Student: How does a small helix-and-strand binder grip a surface that mixes aromatic and aliphatic patches with charged side chains and exposed backbone? The target is a zinc-binding domain-containing protein from Burkholderiales.

Target sequence: MTAPKRFLATGEPLISFALGEVQVLCPRCQTPGIVQASFDKYRTPRWHNRFSCTQCGMALSSEKNHWLGPVKLQGRRPCGFCGHKWLMPCRHYTSPPASPPEHLTATCPECQHQTEVSVVMSQTLPQDRCIDPHFGLPLRLTTPTRHGTVWAYNPRHLDALYGYVSADLREKQRPTYSNYALFFVLPKWMKLAKHRSEIAKALLKLRTMC

Starting 67-residue minibinder: DDELIRPLRLAGDPGIRYRLMRDSDGRYYISVRRGDEERRFPFEQPPFDDYPIERALLTAWLMLKDE

Predicted structure:
Amino acid sequence: MTAPKRFLATGEPLISFALGEVQVLCPRCQTPGIVQASFDKYRTPRWHNRFSCTQCGMALSSEKNHWLGPVKLQGRRPCGFCGHKWLMPCRHYTSPPASPPEHLTATCPECQHQTEVSVVMSQTLPQDRCIDPHFGLPLRLTTPTRHGTVWAYNPRHLDALYGYVSADLREKQRPTYSNYALFFVLPKWMKLAKHRSEIAKALLKLRTMC
Amino acid sequence: DDELIRPLRLAGDPGIRYRLMRDSDGRYYISVRRGDEERRFPFEQPPFDDYPIERALLTAWLMLKDE
Repeated sequence: MTAPKRFLATGEPLISFALGEVQVLCPRCQTPGIVQASFDKYRTPRWHNRFSCTQCGMALSSEKNHWLGPVKLQGRRPCGFCGHKWLMPCRHYTSPPASPPEHLTATCPECQHQTEVSVVMSQTLPQDRCIDPHFGLPLRLTTPTRHGTVWAYNPRHLDALYGYVSADLREKQRPTYSNYALFFVLPKWMKLAKHRSEIAKALLKLRTMC
Repeated sequence: DDELIRPLRLAGDPGIRYRLMRDSDGRYYISVRRGDEERRFPFEQPPFDDYPIERALLTAWLMLKDE
């Protein structure tokens, strides 16, 4: 990896770096593996994601809607007694429950009466985001630092991070970039100039693991 | 239709605006506007967290890049 003198941030979404191959660990046997993610804009369904463990034979596919990562149940409605807007009960699970409830009870802050709120499930990511975004499998390319865990999906993601962290100048145009762009969502400790050498070294370590 | 989140911007054509919307039937979609042209991309799961929103935006972005 070569450190540029100046880095101009792109607005590429963080999750776009997970297109193609994501290096993971099999959740059953911990064998290194690859999540393959492909997108075909001319076909339906457009996403074709797959994982197969070479050791234990575990297999996942987007066609079967597999997800092993965290999920969130949430609903939203007015209070059934006083009409207060809004009751928004929520429950988090580290993995999909076998029998998720169809309702959650919410206590109204205005009148204290309880209302049963219909809920639906959606996928989430853990706070550290060290899972693949397609099936929720543990990422292979991770290394701890005293500030937090440095991680990446694949070599392209590593090269982008290294270019950003190692640059002498890092220019940003905030109004032009999404809240979901790679370099705007990085934790502060990865952006600090005083941590540059340490983080760059961690990224080089991860690159040798590819 | 109601906008639930402030307009989001992605890298690429600055003339394209992405917005999270909910129609009168309660269905969620991503609205993508370029000038007077609008395209809508439905959500496959509720946008109750940043991750489903990131997935939907990526899908929309991939549909529109190189156009």

Tutor: It has to cover the oily patches while finding partners for the polar groups it buries. All structures and binding changes here are computed, and none is confirmed by measurement.

Student: Binder Met63, in the helix, touches target Phe39, Lys41 and Arg46. I'm worried Met63Ala might wreck binding. Should I be?

Tutor: No, predicted binding stays about the same. Alanine keeps Phe39 and reaches target Pro45, so the long side chain seems dispensable. The starting design remains the running best.

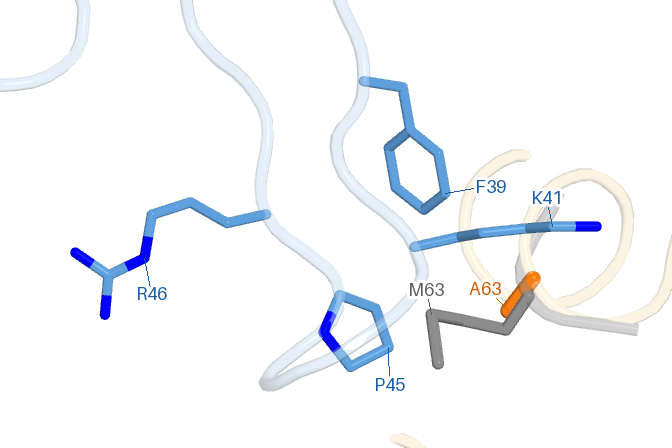
Met63Ala near target Phe39, Lys41, Pro45 and Arg46, with the old side chain gray, the new one orange and target residues blue. Each close-up shows one of several predicted models, with close polar atoms joined by dashes; the text goes by what most predictions agree on, which may be fewer bonds.

Student: Give me a call on Leu8His+Arg9Met+Tyr51Val. Leu8 grazes target Tyr180, Arg9 bonds backbone to backbone with target Ser178, and Tyr51 lies against target Trp67, Gln123, Thr124, Leu125 and Pro133.

Tutor: Cut; predicted binding worsens. His8 and Met9 make little contact. Val51 loses Pro133, including tyrosine's hydrogen bond to its backbone, and binder Gln45 loses its bonds to Gln123. Any of these losses could contribute.

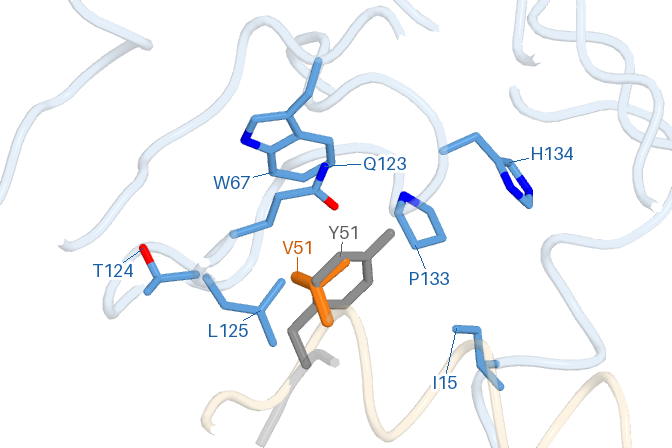
Tyr51Val among target Trp67, Gln123, Leu125 and Pro133.

Student: Helix residue Glu54 touches target Ile15 and Tyr180 and forms a salt bridge with target Arg129, while Glu67 brushes target Lys41. Is Glu54Ile+Glu67Tyr a stronger binder?

Tutor: No, it is predicted to be weaker. Ile54 keeps the packing but cannot pair with Arg129, and Tyr67 adds little. Losing the polar group at 54 may be the cost.

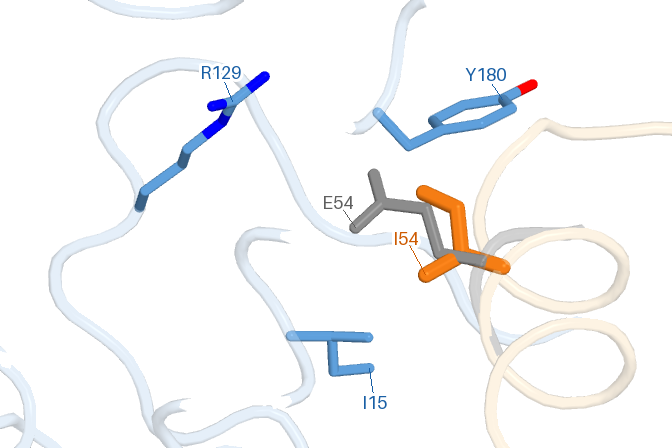
Glu54Ile beside target Ile15, Arg129 and Tyr180.

Student: How does Arg22Leu+Asp49Glu+Glu54Gln look? Besides Glu54, it replaces Arg22, near the like-charged target Arg76, and Asp49, which rests on target Thr124.

Tutor: Poor; computed binding deteriorates. The charge repulsion goes and Glu49 pairs with target Lys72, but Gln54 loses Ile15 and Arg129. Those losses may outweigh the gains.

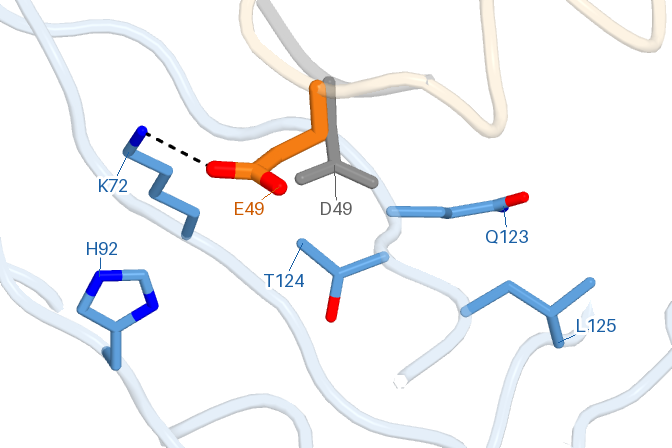
Asp49Glu near target Lys72 and Thr124.

Student: Arg9 sits in a loop, with that backbone bond to target Ser178. Should I fear Arg9Pro?

Tutor: No, it should enhance predicted binding, and it becomes the running best. Pro9 has no steady target contact, though binder Asp49 now pairs with target Lys72. Proline may stiffen the loop, but the contacts don't clearly explain the gain.

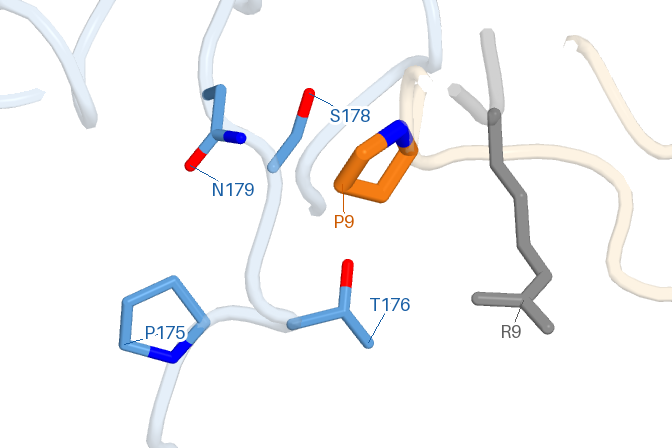
Arg9Pro near target Thr176, Ser178 and Asn179.

Student: Arg55, in the helix, leans on target Trp47 and hydrogen-bonds to target His134. Keep or cut Arg55Glu?

Tutor: Cut; predicted binding is far worse. No reliable bound arrangement emerges, so there are no new contacts to read. A negative charge may be unwelcome in this partly hydrophobic spot.

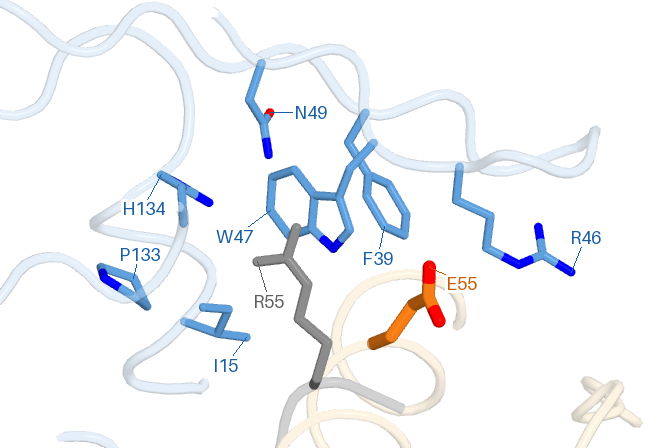
Arg55Glu with target Trp47, Pro133 and His134.

Student: Loop residue Gln45 hydrogen-bonds to both the backbone and side chain of target Gln123. Does Gln45Ala bind more strongly?

Tutor: No, the prediction is much weaker. Alanine holds no steady contact. An amide can both donate and accept hydrogen bonds, and this lone change suggests that those bonds anchor the loop.

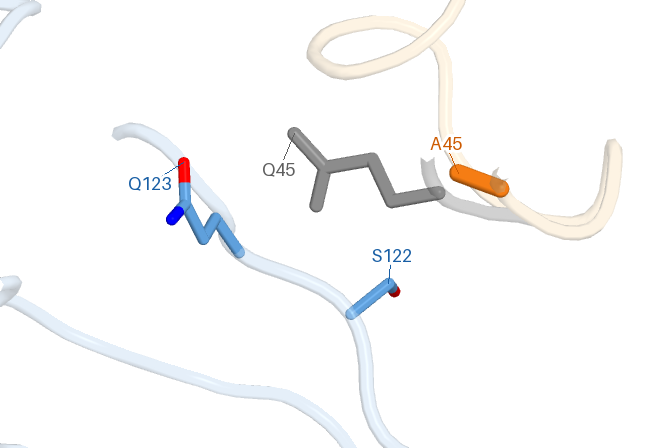
Gln45Ala beside target Ser122 and Gln123.

Student: How does Glu54Trp look? In the running best, Glu54's contact is the salt bridge with target Arg129.

Tutor: Poor; modelled binding deteriorates. Tryptophan reaches target Pro13, but the bridge goes, as does binder Ala11's backbone bond to target Gly11. Bulk seems a poor substitute for the carboxylate.

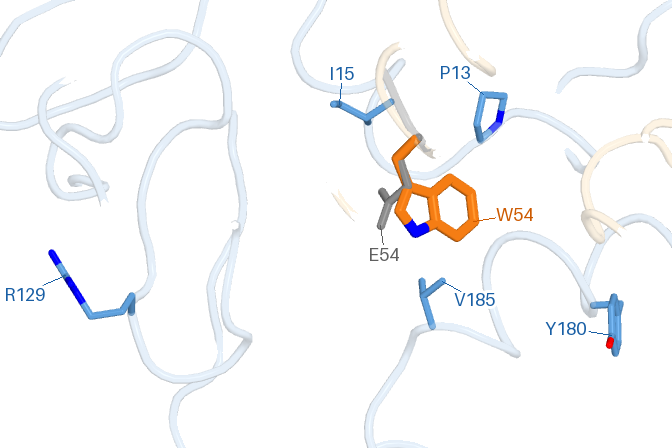
Glu54Trp near target Pro13, Ile15, Arg129 and Tyr180.

Student: Might Gly12Val+Val32Ala+Tyr51His wreck binding? Gly12 skims target Thr10 and Gly11, Val32 has no steady target contact, and Tyr51 has its bond to the target Pro133 backbone.

Tutor: No, binding is predicted to improve, giving a new running best. Val12 packs against target Gly11 and Glu12. His51 keeps tyrosine's contacts and adds a hydrogen bond to target Gln123, while Ala32 stays off the interface. Both the packing and the polar ring could help, but their effects aren't separable.

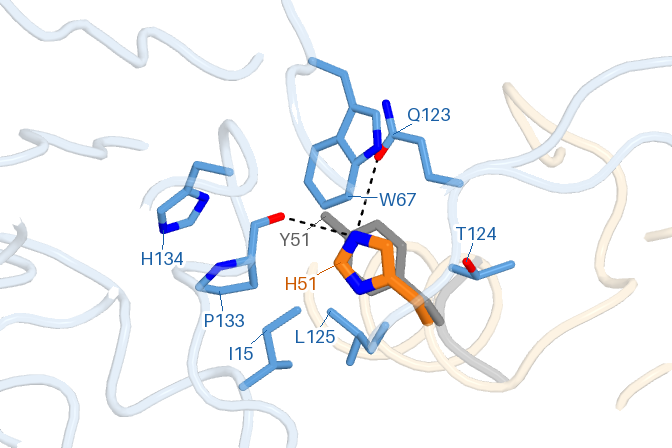
Tyr51His among target Trp67, Gln123, Leu125 and Pro133.

Student: Your call on Leu8Tyr+Pro9Tyr? Leu8, on the first strand, has no steady contact, and Pro9 now rests on target Ser178.

Tutor: Keep; predicted binding improves, and this is the new running best. Tyr8 lies against target Asn179 and Tyr180. Tyr9 meets target Tyr177 and hydrogen-bonds to Asn179 through its backbone. The rings probably help by covering more of this loop. Binder Glu54 also trades target Arg129 for the backbone of target Leu14 and Ile15.

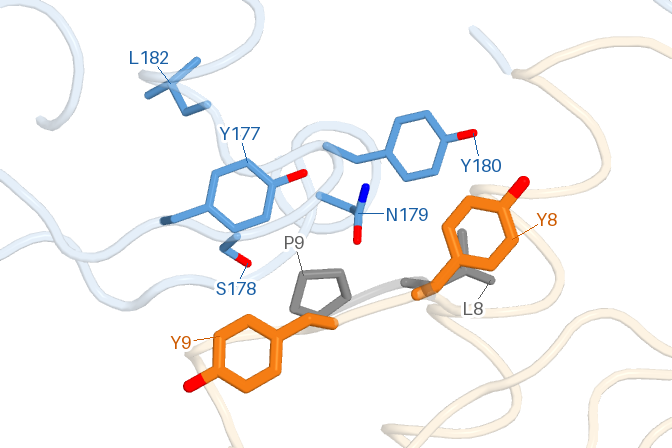
Leu8Tyr+Pro9Tyr along target Tyr177, Ser178, Asn179 and Tyr180.

Student: In the helix, Asp50 hydrogen-bonds to target Tyr180, and Thr59 touches target Phe39 and bonds to target Trp47. Is Asp50Ile+Thr59Ile stronger?

Tutor: No, it is computed to be weaker. Both isoleucines pack against those rings, but both hydrogen bonds vanish. Tyrosine and tryptophan have polar groups too, and at least one probably needs its partner.

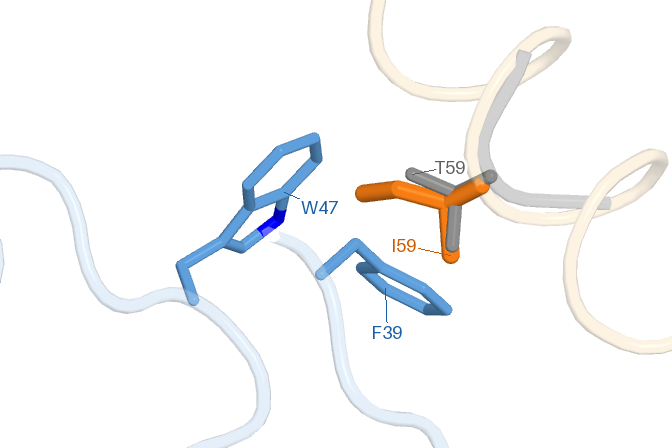
Thr59Ile against target Phe39 and Trp47.

Student: How does Arg6Gln+Pro46Glu+Glu54Gln look? Arg6 grazes target Asn179, Pro46 sits on target Val120 and Met121, and Glu54 has its new bonds to the target backbone.

Tutor: Poor; predicted binding falls. Gln6 makes no steady contact, Glu46 hardly reaches the target strand, and Gln54 loses those bonds. A carboxylate probably suits backbone NH groups better than an amide does, though the lost proline packing may matter too.

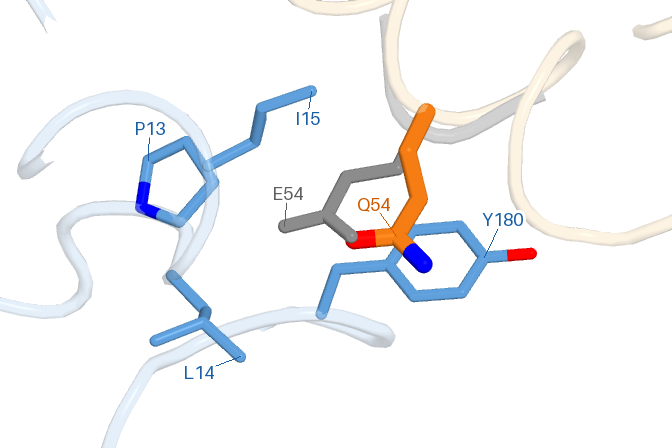
Glu54Gln near target Pro13, Leu14, Ile15 and Tyr180.

Student: His51 bonds to the target Pro133 backbone, and Leu62 packs against target Phe39 and Trp47. Should His51Ile+Leu62Phe worry me?

Tutor: Yes, binding is predicted to worsen sharply. Ile51 loses Pro133, Phe62 swaps Trp47 for target Leu19, and binder Gln45 lets go of target Gln123. As with valine, a branched hydrocarbon at 51 may unsettle the neighbouring polar contacts, but Phe62 could share the blame.

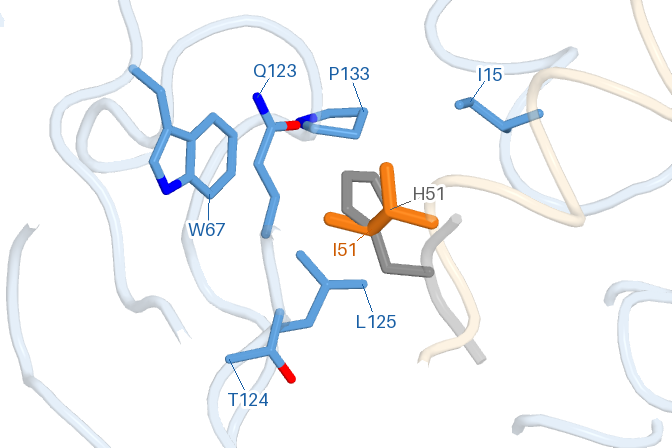
His51Ile among target Trp67, Gln123, Leu125 and Pro133.

Student: Keep or cut Tyr8Leu+Tyr9Arg+Gln45Leu? The tyrosines cover target Tyr177, Asn179 and Tyr180, and Gln45 holds target Gln123.

Tutor: Cut; the prediction is far worse, with no dependable binding geometry. This undoes the favorable tyrosine pair and removes the amide at 45, so two anchors probably go at once.

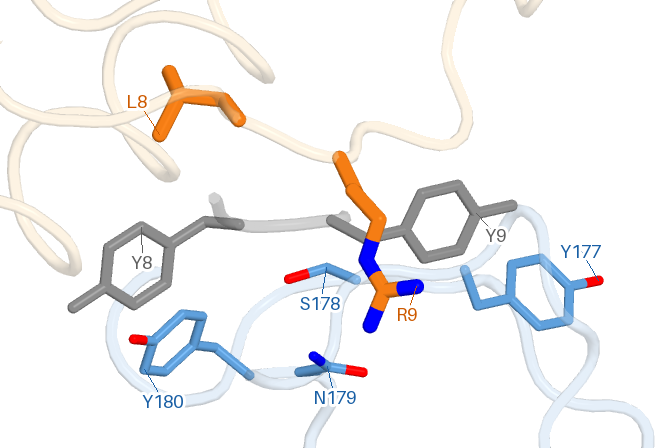
Tyr8Leu+Tyr9Arg by target Tyr177, Asn179 and Tyr180.

Student: Is Pro46Glu+Glu67Asp stronger? Pro46 covers target Val120 and Met121, and Glu67 now forms a salt bridge with target Lys41.

Tutor: No, it is weaker in the model. Asp67 keeps the bridge, but Glu46 loses Met121, and binder Gln45 loses one bond to target Gln123. Proline's rigid, nonpolar ring may both fit this strand and position its neighbour.

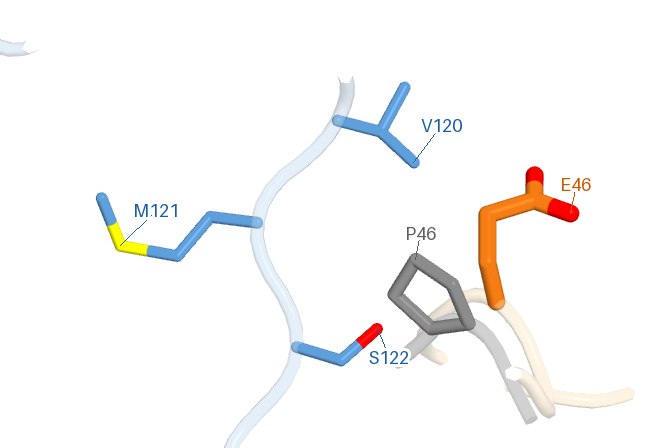
Pro46Glu against target Val120, Met121 and Ser122.

Student: How does Arg55His look? Arg55 now touches target Ile15 and bonds to target His134 and the Pro133 backbone.

Tutor: Unremarkable, with predicted binding about unchanged, so Arg55 stays. Histidine gives up those contacts and leans on target Trp47. Arginine's bonds therefore seem replaceable, which suggests that glutamate's trouble is its negative charge.

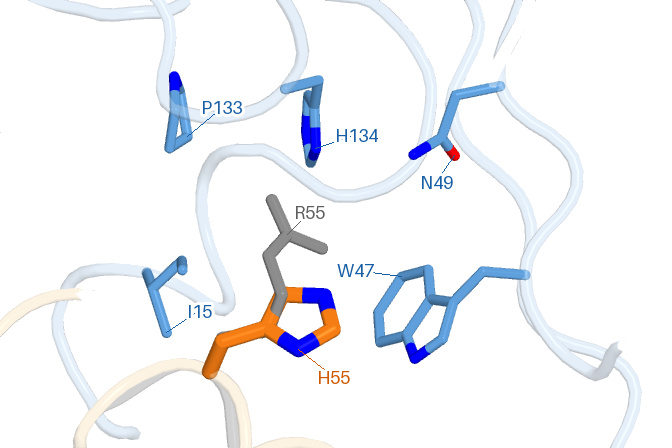
Arg55His near target Ile15, Trp47, Pro133 and His134.

Student: Met63 still touches target Phe39, Lys41 and Arg46. Could Met63Phe wreck binding?

Tutor: No, it seems to leave predicted binding alone, and Met63 stays. The ring keeps Phe39 and Lys41 and spreads onto target Arg43, Thr44 and Pro45. With alanine also neutral, size apparently matters little here.

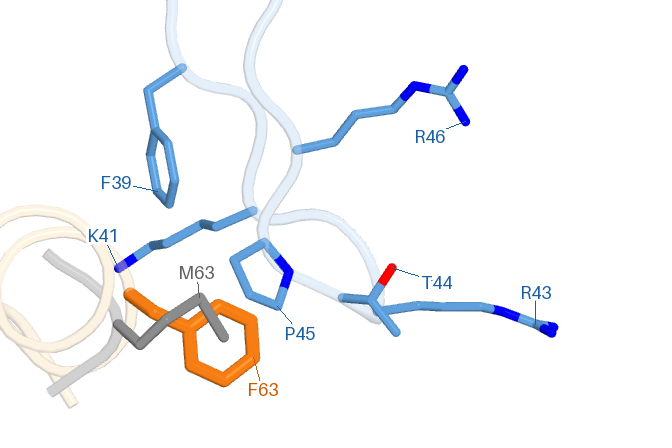
Met63Phe beside target Phe39, Lys41, Arg43, Thr44 and Pro45.

Student: Your call on Phe48Asp+His51Arg? Phe48 lies on target Gln74 and Val120, and His51 nestles against target Gln123, Thr124, Leu125 and Pro133.

Tutor: Cut; predicted binding worsens greatly. Asp48 pairs with target Lys72 but abandons the old packing, Arg51 holds only Leu125, and binder Gln45 loses its bonds to Gln123. One salt bridge probably cannot replace two well-seated rings.

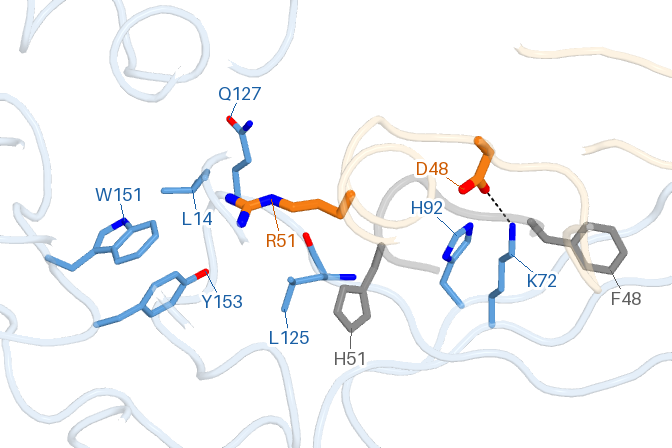
Phe48Asp+His51Arg near target Lys72 and Leu125.

Student: Which design comes out best overall?

Tutor: The one carrying Leu8Tyr+Arg9Tyr+Gly12Val+Val32Ala+Tyr51His, with position 9 reached by way of proline. It is predicted to bind far better than the start, with a confidently modelled interface.

Final sequence: DDELIRPYYLAVDPGIRYRLMRDSDGRYYISARRGDEERRFPFEQPPFDDHPIERALLTAWLMLKDE

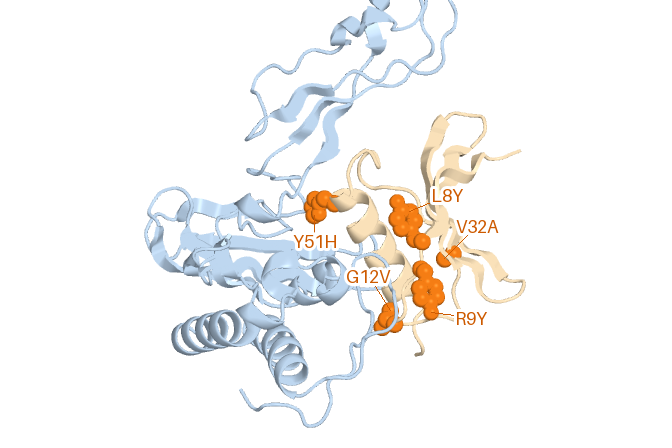
The final complex, with the target pale blue, the binder pale orange and the side chains that differ from the start as orange spheres.

Student: So what does this target want from a binder?

Tutor: The predictions favor packing combined with well-placed hydrogen bonds. The clearest case is the amide of binder Gln45 facing target Gln123. Around it, they favor Pro46 and Phe48 on target Val120, and a hydrogen-bonding ring at 51, such as histidine, reaching the target Pro133 backbone. They also favor tyrosines at 8 and 9 over the target loop from Tyr177 to Tyr180, with Val12 against target Gly11 and Glu12. Much of this evidence comes from grouped changes.

Along the helix, they favor glutamate at 54, the polar pair Asp50 and Thr59, and Leu62 against target Phe39 and Trp47. Position 55 accepts arginine or histidine, and 63 tolerates small or large nonpolar side chains. Avoid acids at 55 and probably at 46 and 48, and avoid trading hydrogen-bonding side chains at 45, 50, 51, 54 or 59 for hydrocarbon.